Mutating an antibody Fv against a Cupriavidus monooxygenase

The target was the antibiotic biosynthesis monooxygenase from Cupriavidus sp. SK-4.

Target sequence (residues named without a prefix): MGVNAMPGSGTVIMTTDLRIKENEEQAAIGILDALAASSRAEQGCVSYCYYRAKGDKATYFLLEKWEDKAAFARHRESAHLRSGLDALAALWELPPAFKAWIEA

Starting Fv (heavy chain H:, light chain L:, each numbered sequentially): VH: QVQLQESGPGLVKPSQTLSLSCTVSGGSINDFLVDESWIRQYPGKGLEWIGYIFYKGFTLYNPSLKSRITISQHTSENQFSLKLNSVTVADTAVYYCARWPLGPLDEDPQHIWGQGTMVTVSS VL: QSVLTQPPSASGSPGQSVTISCTGTSSDVIGDSEVSWYQHHPGKAPKLIISEDSDRPSGVPDRFSGSKSGNTASLTVSGLQAEDEAEYYCSSLDERRRYVFGGGTKLTVL

Backbone model:
């Protein structure tokens, strides 16, 4: 197993834009709440939040931060992420758009 | 490690349906980290994106072709397919399947393409 | 007509630098989206050489570089070599998450 990981340089910051079908917003919020709660409980999750666009009930923005790539990789393979995505897939107006970020 | 292989007829008559399959090995087609696309290139022209299929069967198509396109997943064969209806000689092209990561999630992104298959539309 | 415009051809001598432009018909396609560049040798599958505007995948020489300014993305190939003779395509996503390709640039090494 590796030691001396570079926490600041290995930190994963990801955002996700979601567009939800009209009238499915309450269902999407329920799914996102559960997904966020389970994701925050994972070892290596620094933060996991989502927001709704002001003035637009269908547009959501997720902001995730993970200690390192290994933590993010475990999250990507988790049962709760798969379950959340399975449930959200019926509600998408557009596919999710993912973006990776680095500290400025 | 992941490989893609196109299969289908090399010759199709005008007004018929072109049907192509793409077999994925070394990875699963129902993966929310990737999409699977069809792209084509007519001789002497550039690349044209046809459409993709994404997790749980979500599809998007090139608007110029969308009335004629169907892209489907076939999970038991680990394949995805393209049907293009009512073909003309303008549909003669090399057809590629591709598997691309969604967004910039990897330091070393893998944009996997098949080798391409030539399809000629001729009487 | 492509929503991404590239020059149809470019050329340079071995050792020189060539820049290939990719300009969107609207600011949403280049300015708001990540640009990829593909190298395509006839008879082979296209190969990704730049992703996320400027990132080089593993195995791509550092003489390939990408940049973006406003609604124009640029691919620069420095230290031209004979094997760089190929077609080059830019690509991005439109506002509806559909892929778009530029018309392609044929690069000739003289």
């Amino acid at each position: 197993m590796g030691v001396n990981a570079m926490p600041g340089s290995g930190t994963v910051i990801m955002t996700t834009d979601l567009r939800i079908k009209e009238n499915e917003e309450q269902a999407a919020i329920g799914i996102l709440d559960a997904l966020a709660a389970s994701s925050r409980a994972e070892q290596g999750c620094v933060s996991y939040c989502y927001y709704r666009a002001k003035g637009d009930k269908a547009t959501y923005f997720l902001l995730e931060k993970w200690e390192d790539k290994a933590a993010f990789a475990r999250h990507r393979e988790s049962a709760h992420l798969r379950s959340g995505l399975d449930a959200l897939a019926a509600l998408w107006e557009l596919p999710p758009a993912f973006k990776a970020w680095i500290e400025a | 490690q992941v490989q893609l292989q196109e299969s289908g007829p090399g010759l199709v008559k005008p007004s018929q349906t072109l049907s192509l399959s793409c077999t994925v090995s070394g990875g699963s087609i129902n993966d929310f980290l990737v999409d699977e696309s069809w792209i084509r290139q007519y001789p002497g022209k550039g690349l044209e994106w046809i459409g993709y299929i994404f997790y749980k069967g979500f599809t998007l198509y090139n608007p110029s072709l969308k009335s004629r396109i169907t892209i489907s997943q076939h999970t038991s064969e680990n394949q995805f397919s393209l049907k293009l209806n009512s073909v003309t000689v303008a549909d003669t092209a090399v057809y590629y399947c591709a598997r691309w990561p969604l967004g910039p999630l990897d330091e070393d992104p893998q944009h996997i393409w098949g080798q391409g298959t030539m399809v000629t539309v001729s009487s | 007509q492509s929503v991404l415009t590239q020059p149809p051809s470019a050329s340079g001598s071995p050792g020189q630098s060539v820049t290939i432009s990719c300009t969107g018909t609207s600011s949403d396609v280049i300015g708001d989206s990540e640009v990829s560049w593909y190298q395509h040798h006839p008879g082979k599958a296209p190969k990704l050489i730049i992703s996320e505007d400027s990132d080089r995948p593993s195995g791509v020489p550092d003489r390939f570089s990408g940049s973006k300014s406003g609604n124009t993305a640029s691919l620069t190939v420095s230290g031209l070599q004979a094997e760089d003779e190929a077609e080059y395509y830019c690509s991005s996503l439109d506002e509806r998450r559909r892929y778009v390709f530029g018309g392609g640039t044929k690069l000739t090494v003289l």

Every structure and outcome described here was computed, and none rests on a binding measurement.

1. The first mutant was H:Tyr52→Phe/L:Glu95→Lys. The tyrosine had rested on the target's Pro95, and the glutamate had only grazed Leu94. Predicted affinity was about the same, so the starting design remained the incumbent. Both replacements kept those contacts, and H:Phe58 gained one with Trp92. Neither the hydroxyl nor the peripheral charge appeared to matter much.

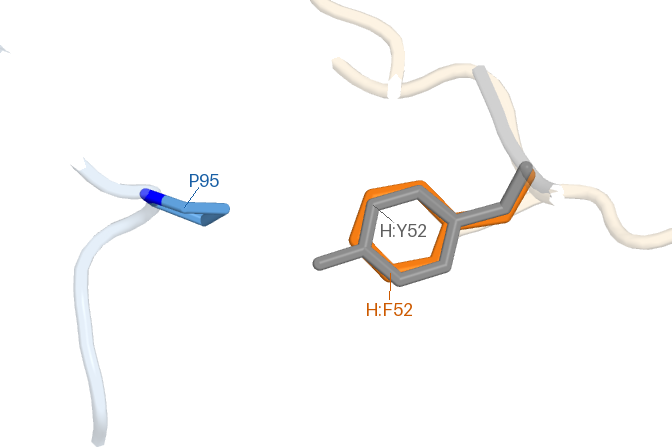
H:Tyr52→Phe beside target Pro95, with the old side chain gray, the new one orange and the target blue. Here and below, any dashes link polar atoms that lie close in one sampled model; only those that persist from model to model count as bonds in the text.

2. In H:Phe32→Trp/H:Leu105→Ile, the outgoing phenylalanine had lain against Leu81 and Leu85 on a helix, and the leucine against Phe98 on a strand. Predicted affinity was higher, and the mutant became the incumbent. H:Trp32 kept both leucines and also reached Arg76 and Phe98, while H:Ile105 met Phe72 and Arg76. Broader coverage of helix and strand probably helped, though neither mutation was tested alone.

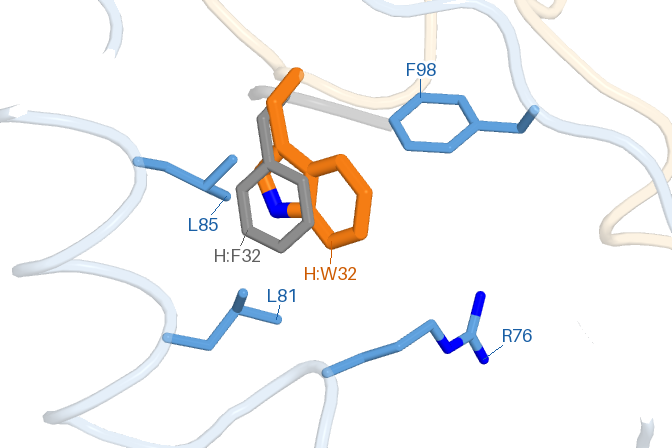
H:Phe32→Trp among target Arg76, Leu81, Leu85 and Phe98.

3. H:Tyr55→Gln/H:Leu102→Gln replaced a tyrosine that touched Leu85 and hydrogen-bonded to Asp86, and a leucine that leaned on Phe98. The mutant underperformed in silico. H:Gln55 kept the hydrogen bond but traded Leu85 for Ala89 and Trp92, and H:Gln102 only brushed Pro96 and Phe98. Despite gains elsewhere, H:Trp32, H:Tyr52 and H:Phe54 lost packing. Polar amides were probably poor substitutes on this largely nonpolar surface.

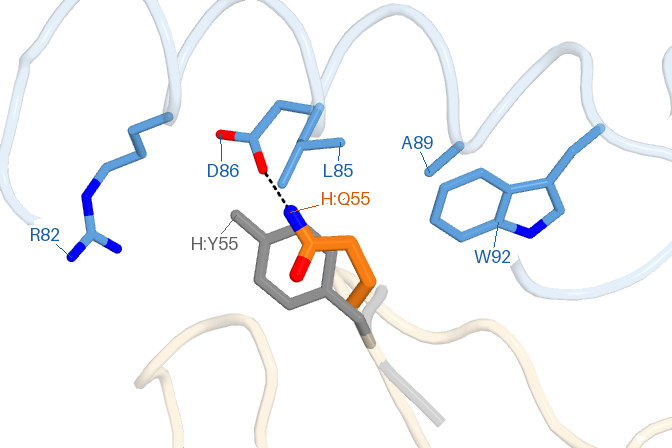
H:Tyr55→Gln with target Arg82, Leu85, Asp86, Ala89 and Trp92.

4. Next came H:Tyr52→Leu/L:Arg97→Leu. The tyrosine had touched Pro95, while the arginine had lain along Leu94, Pro95 and Ala97 and hydrogen-bonded to the Pro95 backbone. Predicted affinity was far lower than the incumbent's. H:Leu52 had no lasting contact, L:Leu97 only skimmed the arginine's partners, and H:Ile105 left Arg76. Leucine probably lacked the reach at both sites, and its side chain could not donate the hydrogen bond.

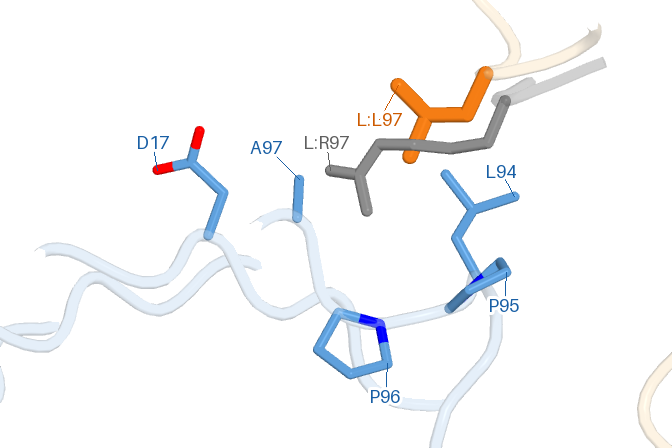
L:Arg97→Leu with target Asp17, Leu94, Pro95, Pro96 and Ala97.

5. H:Phe54→Asp/H:Leu102→Ser exchanged a ring set against Trp92, Pro95 and Pro96, together with the leucine on Phe98. The pair was predicted to diminish binding severely. The complex could not be modelled with confidence, so no new contacts could be assigned. Small polar groups presumably covered these hydrophobic patches poorly, and burying an aspartate's charge would have been costly.

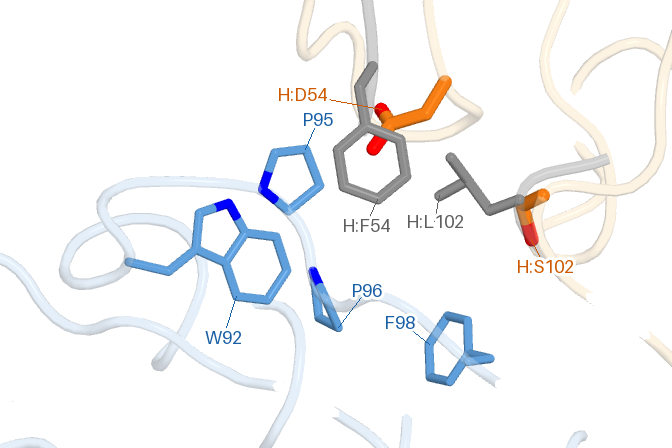
The sites of H:Phe54→Asp/H:Leu102→Ser with target Trp92, Pro95, Pro96 and Phe98.

6. H:Phe54→Trp/L:Glu34→Ser altered the same ring on Trp92 and the two prolines, along with a glutamate salt-bridged to Lys99. These mutations were expected to hurt. H:Trp54 held Trp92 and Pro96 but not Pro95, and L:Ser34 made no stable contact. H:Tyr52 also lost Pro95, and H:Phe58 lost Glu93. The bulkier ring may have unsettled its neighbours, although this mutant could not separate that from the missing salt bridge.

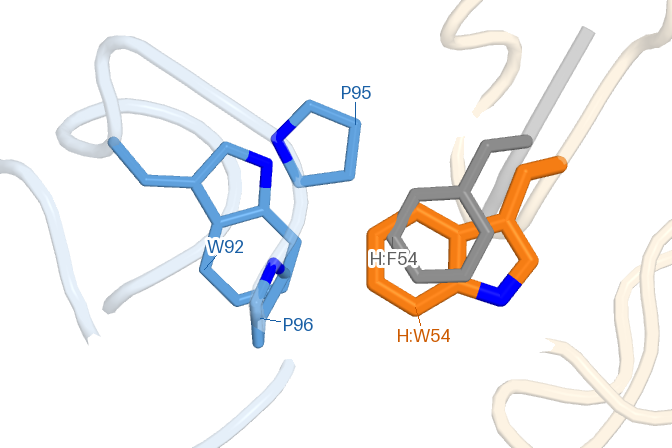
H:Phe54→Trp beside target Trp92, Pro95 and Pro96.

7. In H:Phe54→Leu/H:Pro104→Met, the ring on Trp92, Pro95 and Pro96 was changed alongside a proline that sat against Lys99 and Ala100. Predicted affinity was lower. H:Leu54 retained only Pro95, while H:Met104 touched Lys99 and formed a main-chain hydrogen bond with Phe98. H:Tyr55 lost Leu85, and H:Phe58 lost Glu93. The new bond apparently did not make up for the thinner packing.

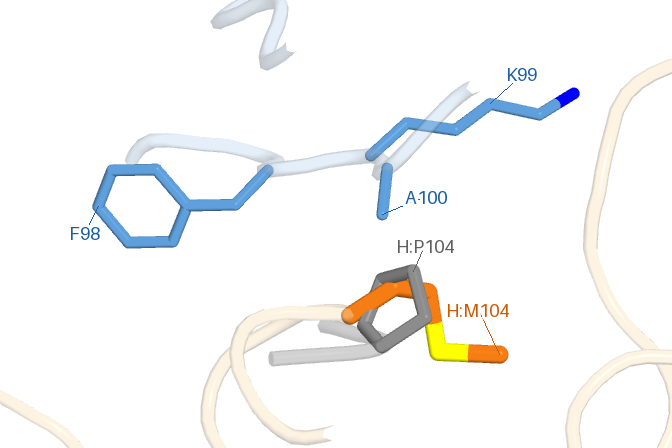
H:Pro104→Met along target Phe98, Lys99 and Ala100.

8. H:Trp32→Leu/H:Glu107→Thr replaced the indole spanning Arg76, Leu81, Leu85 and Phe98, and a glutamate paired with Lys69. In silico, the mutant underperformed the incumbent. H:Leu32 reached only the two leucines, and H:Thr107 touched Lys69 without complementing its charge. Reduced coverage, the lost salt bridge or both could have been responsible.

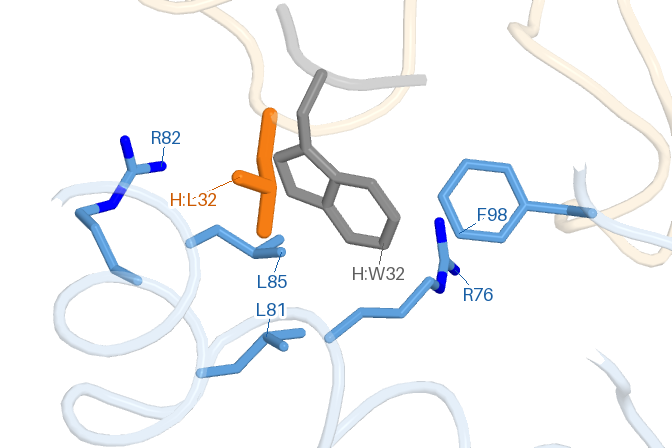
H:Trp32→Leu among target Arg76, Leu81, Arg82, Leu85 and Phe98.

9. Before H:Tyr55→Met/H:Ile105→Gln, the tyrosine had contacted Leu85 and hydrogen-bonded to Asp86, and the isoleucine had met Phe72 and Arg76. The combination was predicted to diminish binding. H:Met55 lay against Leu85, Asp86 and Trp92 without the hydrogen bond, and H:Gln105 scarcely reached Arg76. Neighbouring contacts shifted both ways, with H:Trp32 trading Phe98 for Arg82. The likely costs were the bond to Asp86 and the nonpolar cover on Phe72.

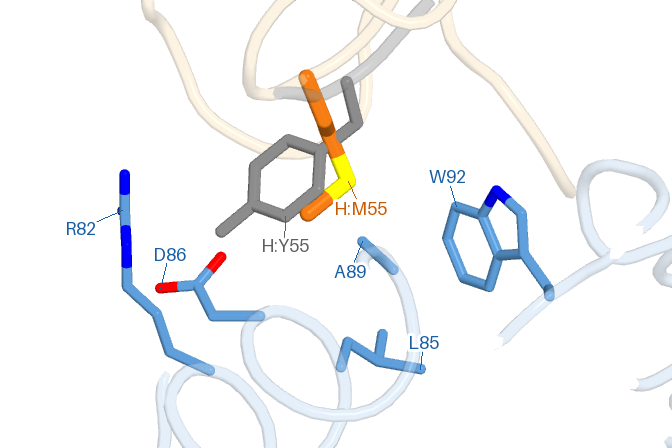
H:Tyr55→Met with target Arg82, Leu85, Asp86, Ala89 and Trp92.

10. L:Glu34→Ser/L:Arg96→Asn changed residues salt-bridged to Lys99 and Glu93, respectively. Predicted affinity hardly moved, and the incumbent stayed. Both bridges disappeared, L:Asn96 grazed Leu94, and the H:Ile105 backbone gained a hydrogen bond to Arg76. The bridges may have offered little advantage over hydration. Since L:Glu34→Ser was tolerated here, H:Trp54 became the likelier cause of the decline in mutant 6.

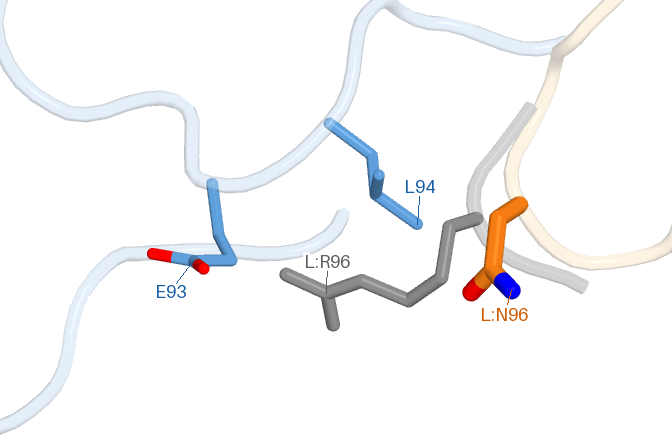
L:Arg96→Asn beside target Glu93 and Leu94.

11. H:Pro104→Ile/L:Arg97→Trp replaced the proline on Lys99 and Ala100, and the arginine that touched Leu94, Pro95 and Ala97. This pair was expected to hurt greatly. H:Ile104 made main-chain hydrogen bonds with Phe98 and Ala100, but H:Ile105 lost Arg76. L:Trp97 kept Leu94 and Ala97 while giving up both the packing and the hydrogen bond at Pro95. As in mutant 4, losing the arginine's hold on that backbone was a plausible cause.

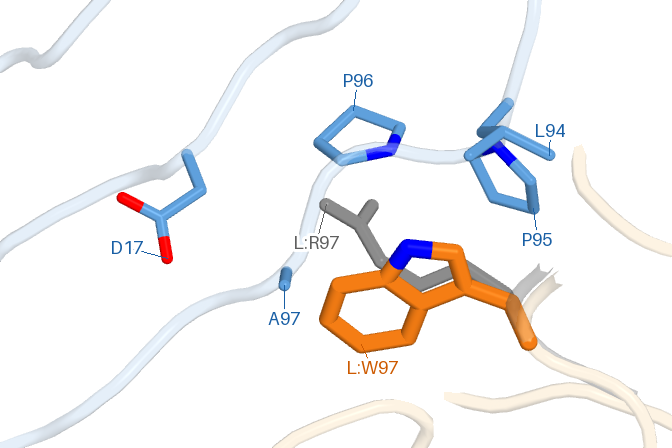
L:Arg97→Trp with target Asp17, Leu94, Pro95, Pro96 and Ala97.

12. H:Pro104→Val/H:His111→Val again changed the proline on Lys99 and Ala100, now with a histidine that had no regular target contact. The mutant performed on a par with the incumbent in silico and was not kept. H:Val104 only brushed Ala100, H:Val111 found no partner, and H:Ile105 lost Arg76. The proline thus seemed dispensable, which pointed toward H:Leu54 and L:Trp97 in mutants 7 and 11.

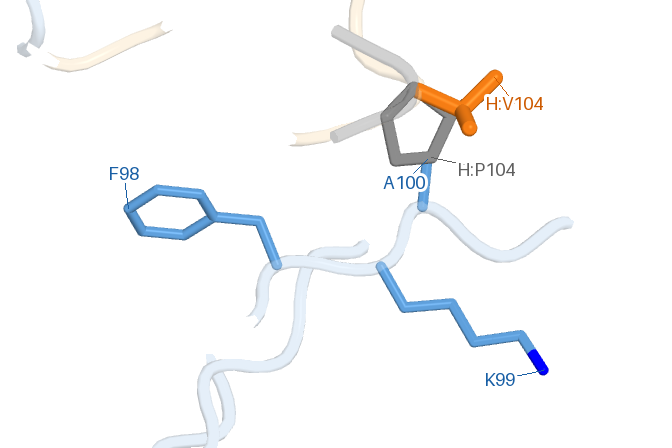
H:Pro104→Val along target Phe98, Lys99 and Ala100.

13. In H:Leu33→Glu/H:Phe54→Tyr, the leucine had made glancing contact with Arg76, and the phenylalanine had covered Trp92, Pro95 and Pro96. The pair was predicted to boost binding greatly, giving a new incumbent. H:Glu33 formed a salt bridge with Arg76, and H:Tyr54 preserved the ring's contacts, as tryptophan and leucine had not. Adding a complementary charge while retaining the aromatic fit probably explained the gain, but each mutation's share was unresolved.

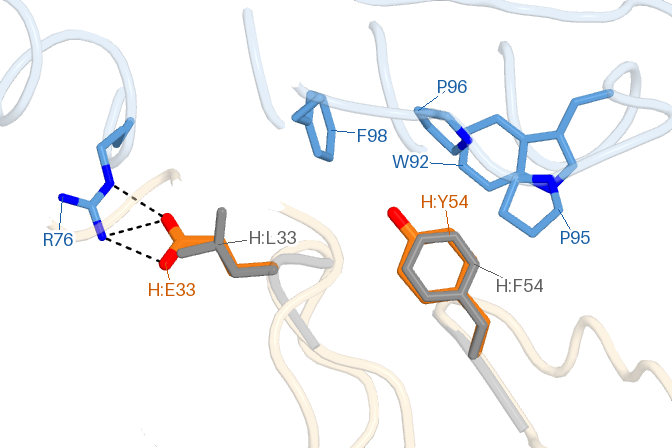
H:Leu33→Glu/H:Phe54→Tyr with target Arg76, Trp92, Pro95, Pro96 and Phe98.

14. H:Trp100→Asn/H:Gly103→Ile replaced a tryptophan with no persistent target contact and a glycine that just reached Phe98. The mutant outperformed the incumbent in silico and took its place. H:Asn100 likewise had no steady partner, whereas H:Ile103 settled against Arg76 and Phe98. H:Pro104 gained Phe98, H:Ile105 gained Met14 while leaving Arg76 and Phe98, and H:Glu107 lost packing against Lys69. The isoleucine may have filled vacant space, though the asparagine could also have reshaped the loop.

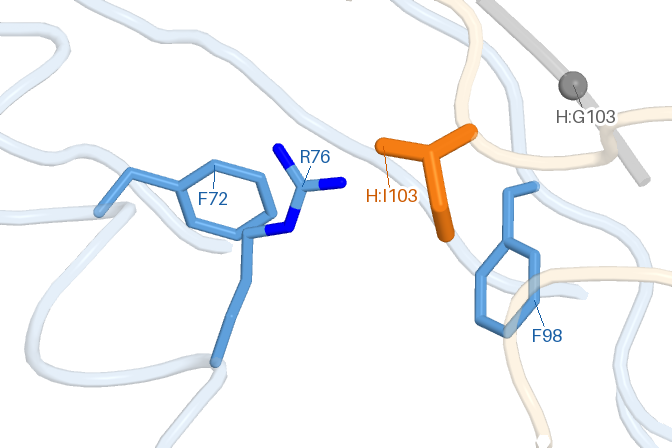
H:Gly103→Ile with target Phe72, Arg76 and Phe98, the old binder superimposed on the new pose.

15. H:Ile105→Leu/H:Asp106→Glu altered an isoleucine lodged among Val12, Met14, Phe72 and Ala100, and an aspartate salt-bridged to Arg76. Predicted affinity was essentially unchanged, and the incumbent stood. Both new residues kept the same partners, although H:Phe58 lost Leu94 and H:Ile103 lost Arg76. Preserving hydrophobicity and charge seemed to suffice here.

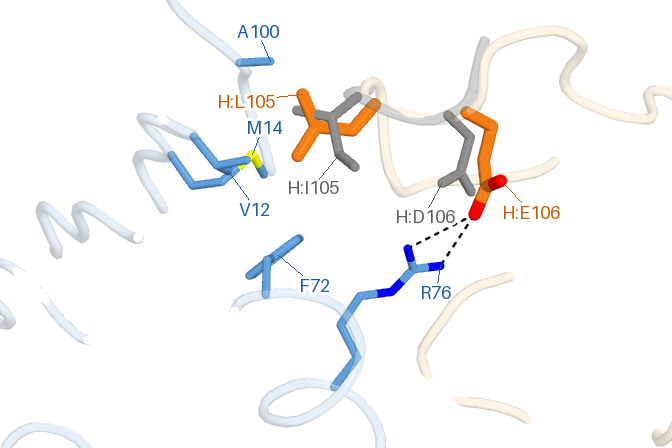
H:Ile105→Leu/H:Asp106→Glu among target Val12, Met14, Phe72, Arg76 and Ala100.

16. H:Phe58→Tyr/H:Ile103→Met changed a ring lying along the loop from Trp92 to Pro95, and the isoleucine on Arg76 and Phe98. The mutations were expected neither to help nor to hurt appreciably, and were not adopted. H:Tyr58 touched Trp92 and Pro95 and hydrogen-bonded to the Glu93 backbone, while H:Met103 added Phe72. These gains may have been offset by lost packing on Glu93 and Leu94.

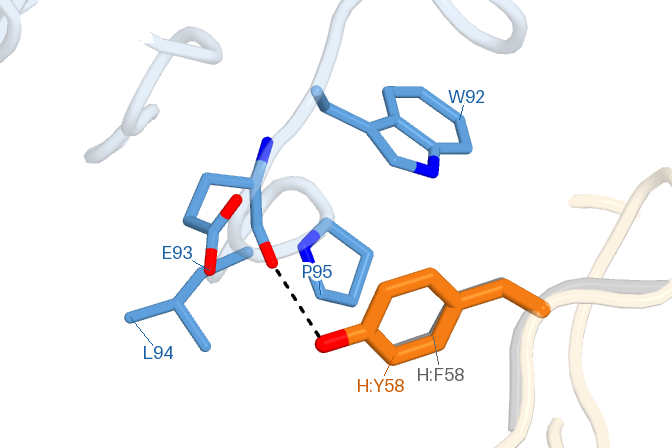
H:Phe58→Tyr beside target Trp92, Glu93, Leu94 and Pro95.

The best design overall was mutant 14, carrying H:Phe32→Trp/H:Leu33→Glu/H:Phe54→Tyr/H:Trp100→Asn/H:Gly103→Ile/H:Leu105→Ile. Its predicted affinity was far higher than that of the starting design, and its interface was modelled with confidence.

Final sequence: VH: QVQLQESGPGLVKPSQTLSLSCTVSGGSINDWEVDESWIRQYPGKGLEWIGYIYYKGFTLYNPSLKSRITISQHTSENQFSLKLNSVTVADTAVYYCARNPLIPIDEDPQHIWGQGTMVTVSS VL: QSVLTQPPSASGSPGQSVTISCTGTSSDVIGDSEVSWYQHHPGKAPKLIISEDSDRPSGVPDRFSGSKSGNTASLTVSGLQAEDEAEYYCSSLDERRRYVFGGGTKLTVL

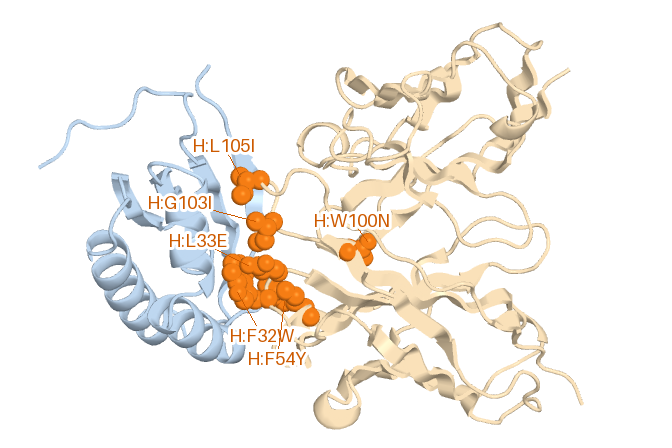
The whole final complex, with the target pale blue, the binder pale orange and side chains that differ from the start as orange spheres.

The predictions, all drawn from paired mutations, favored broad nonpolar coverage. That meant tryptophan at H:32 to span Leu81, Leu85 and Phe98, leucine at H:102 and isoleucine or methionine at H:103 against Phe98, and isoleucine or leucine at H:105 beside Met14 and Phe72. The loop from Trp92 to Pro96 suited phenylalanine or tyrosine at H:54 and H:58, with tyrosine at H:54 in the best design.

Among polar contacts, they favored acids at H:33 and H:106 facing Arg76, tyrosine at H:55 for Asp86, arginine at L:97 for the Pro95 backbone, and possibly glutamate at H:107 for Lys69. The light-chain salt bridges to Glu93 and Lys99 appeared optional. The changes to avoid, by prediction, were replacing L:Arg97, putting aspartate, leucine or tryptophan at H:54, putting polar side chains at H:102 or H:105, and giving up the rings at H:32, H:55 and perhaps H:52.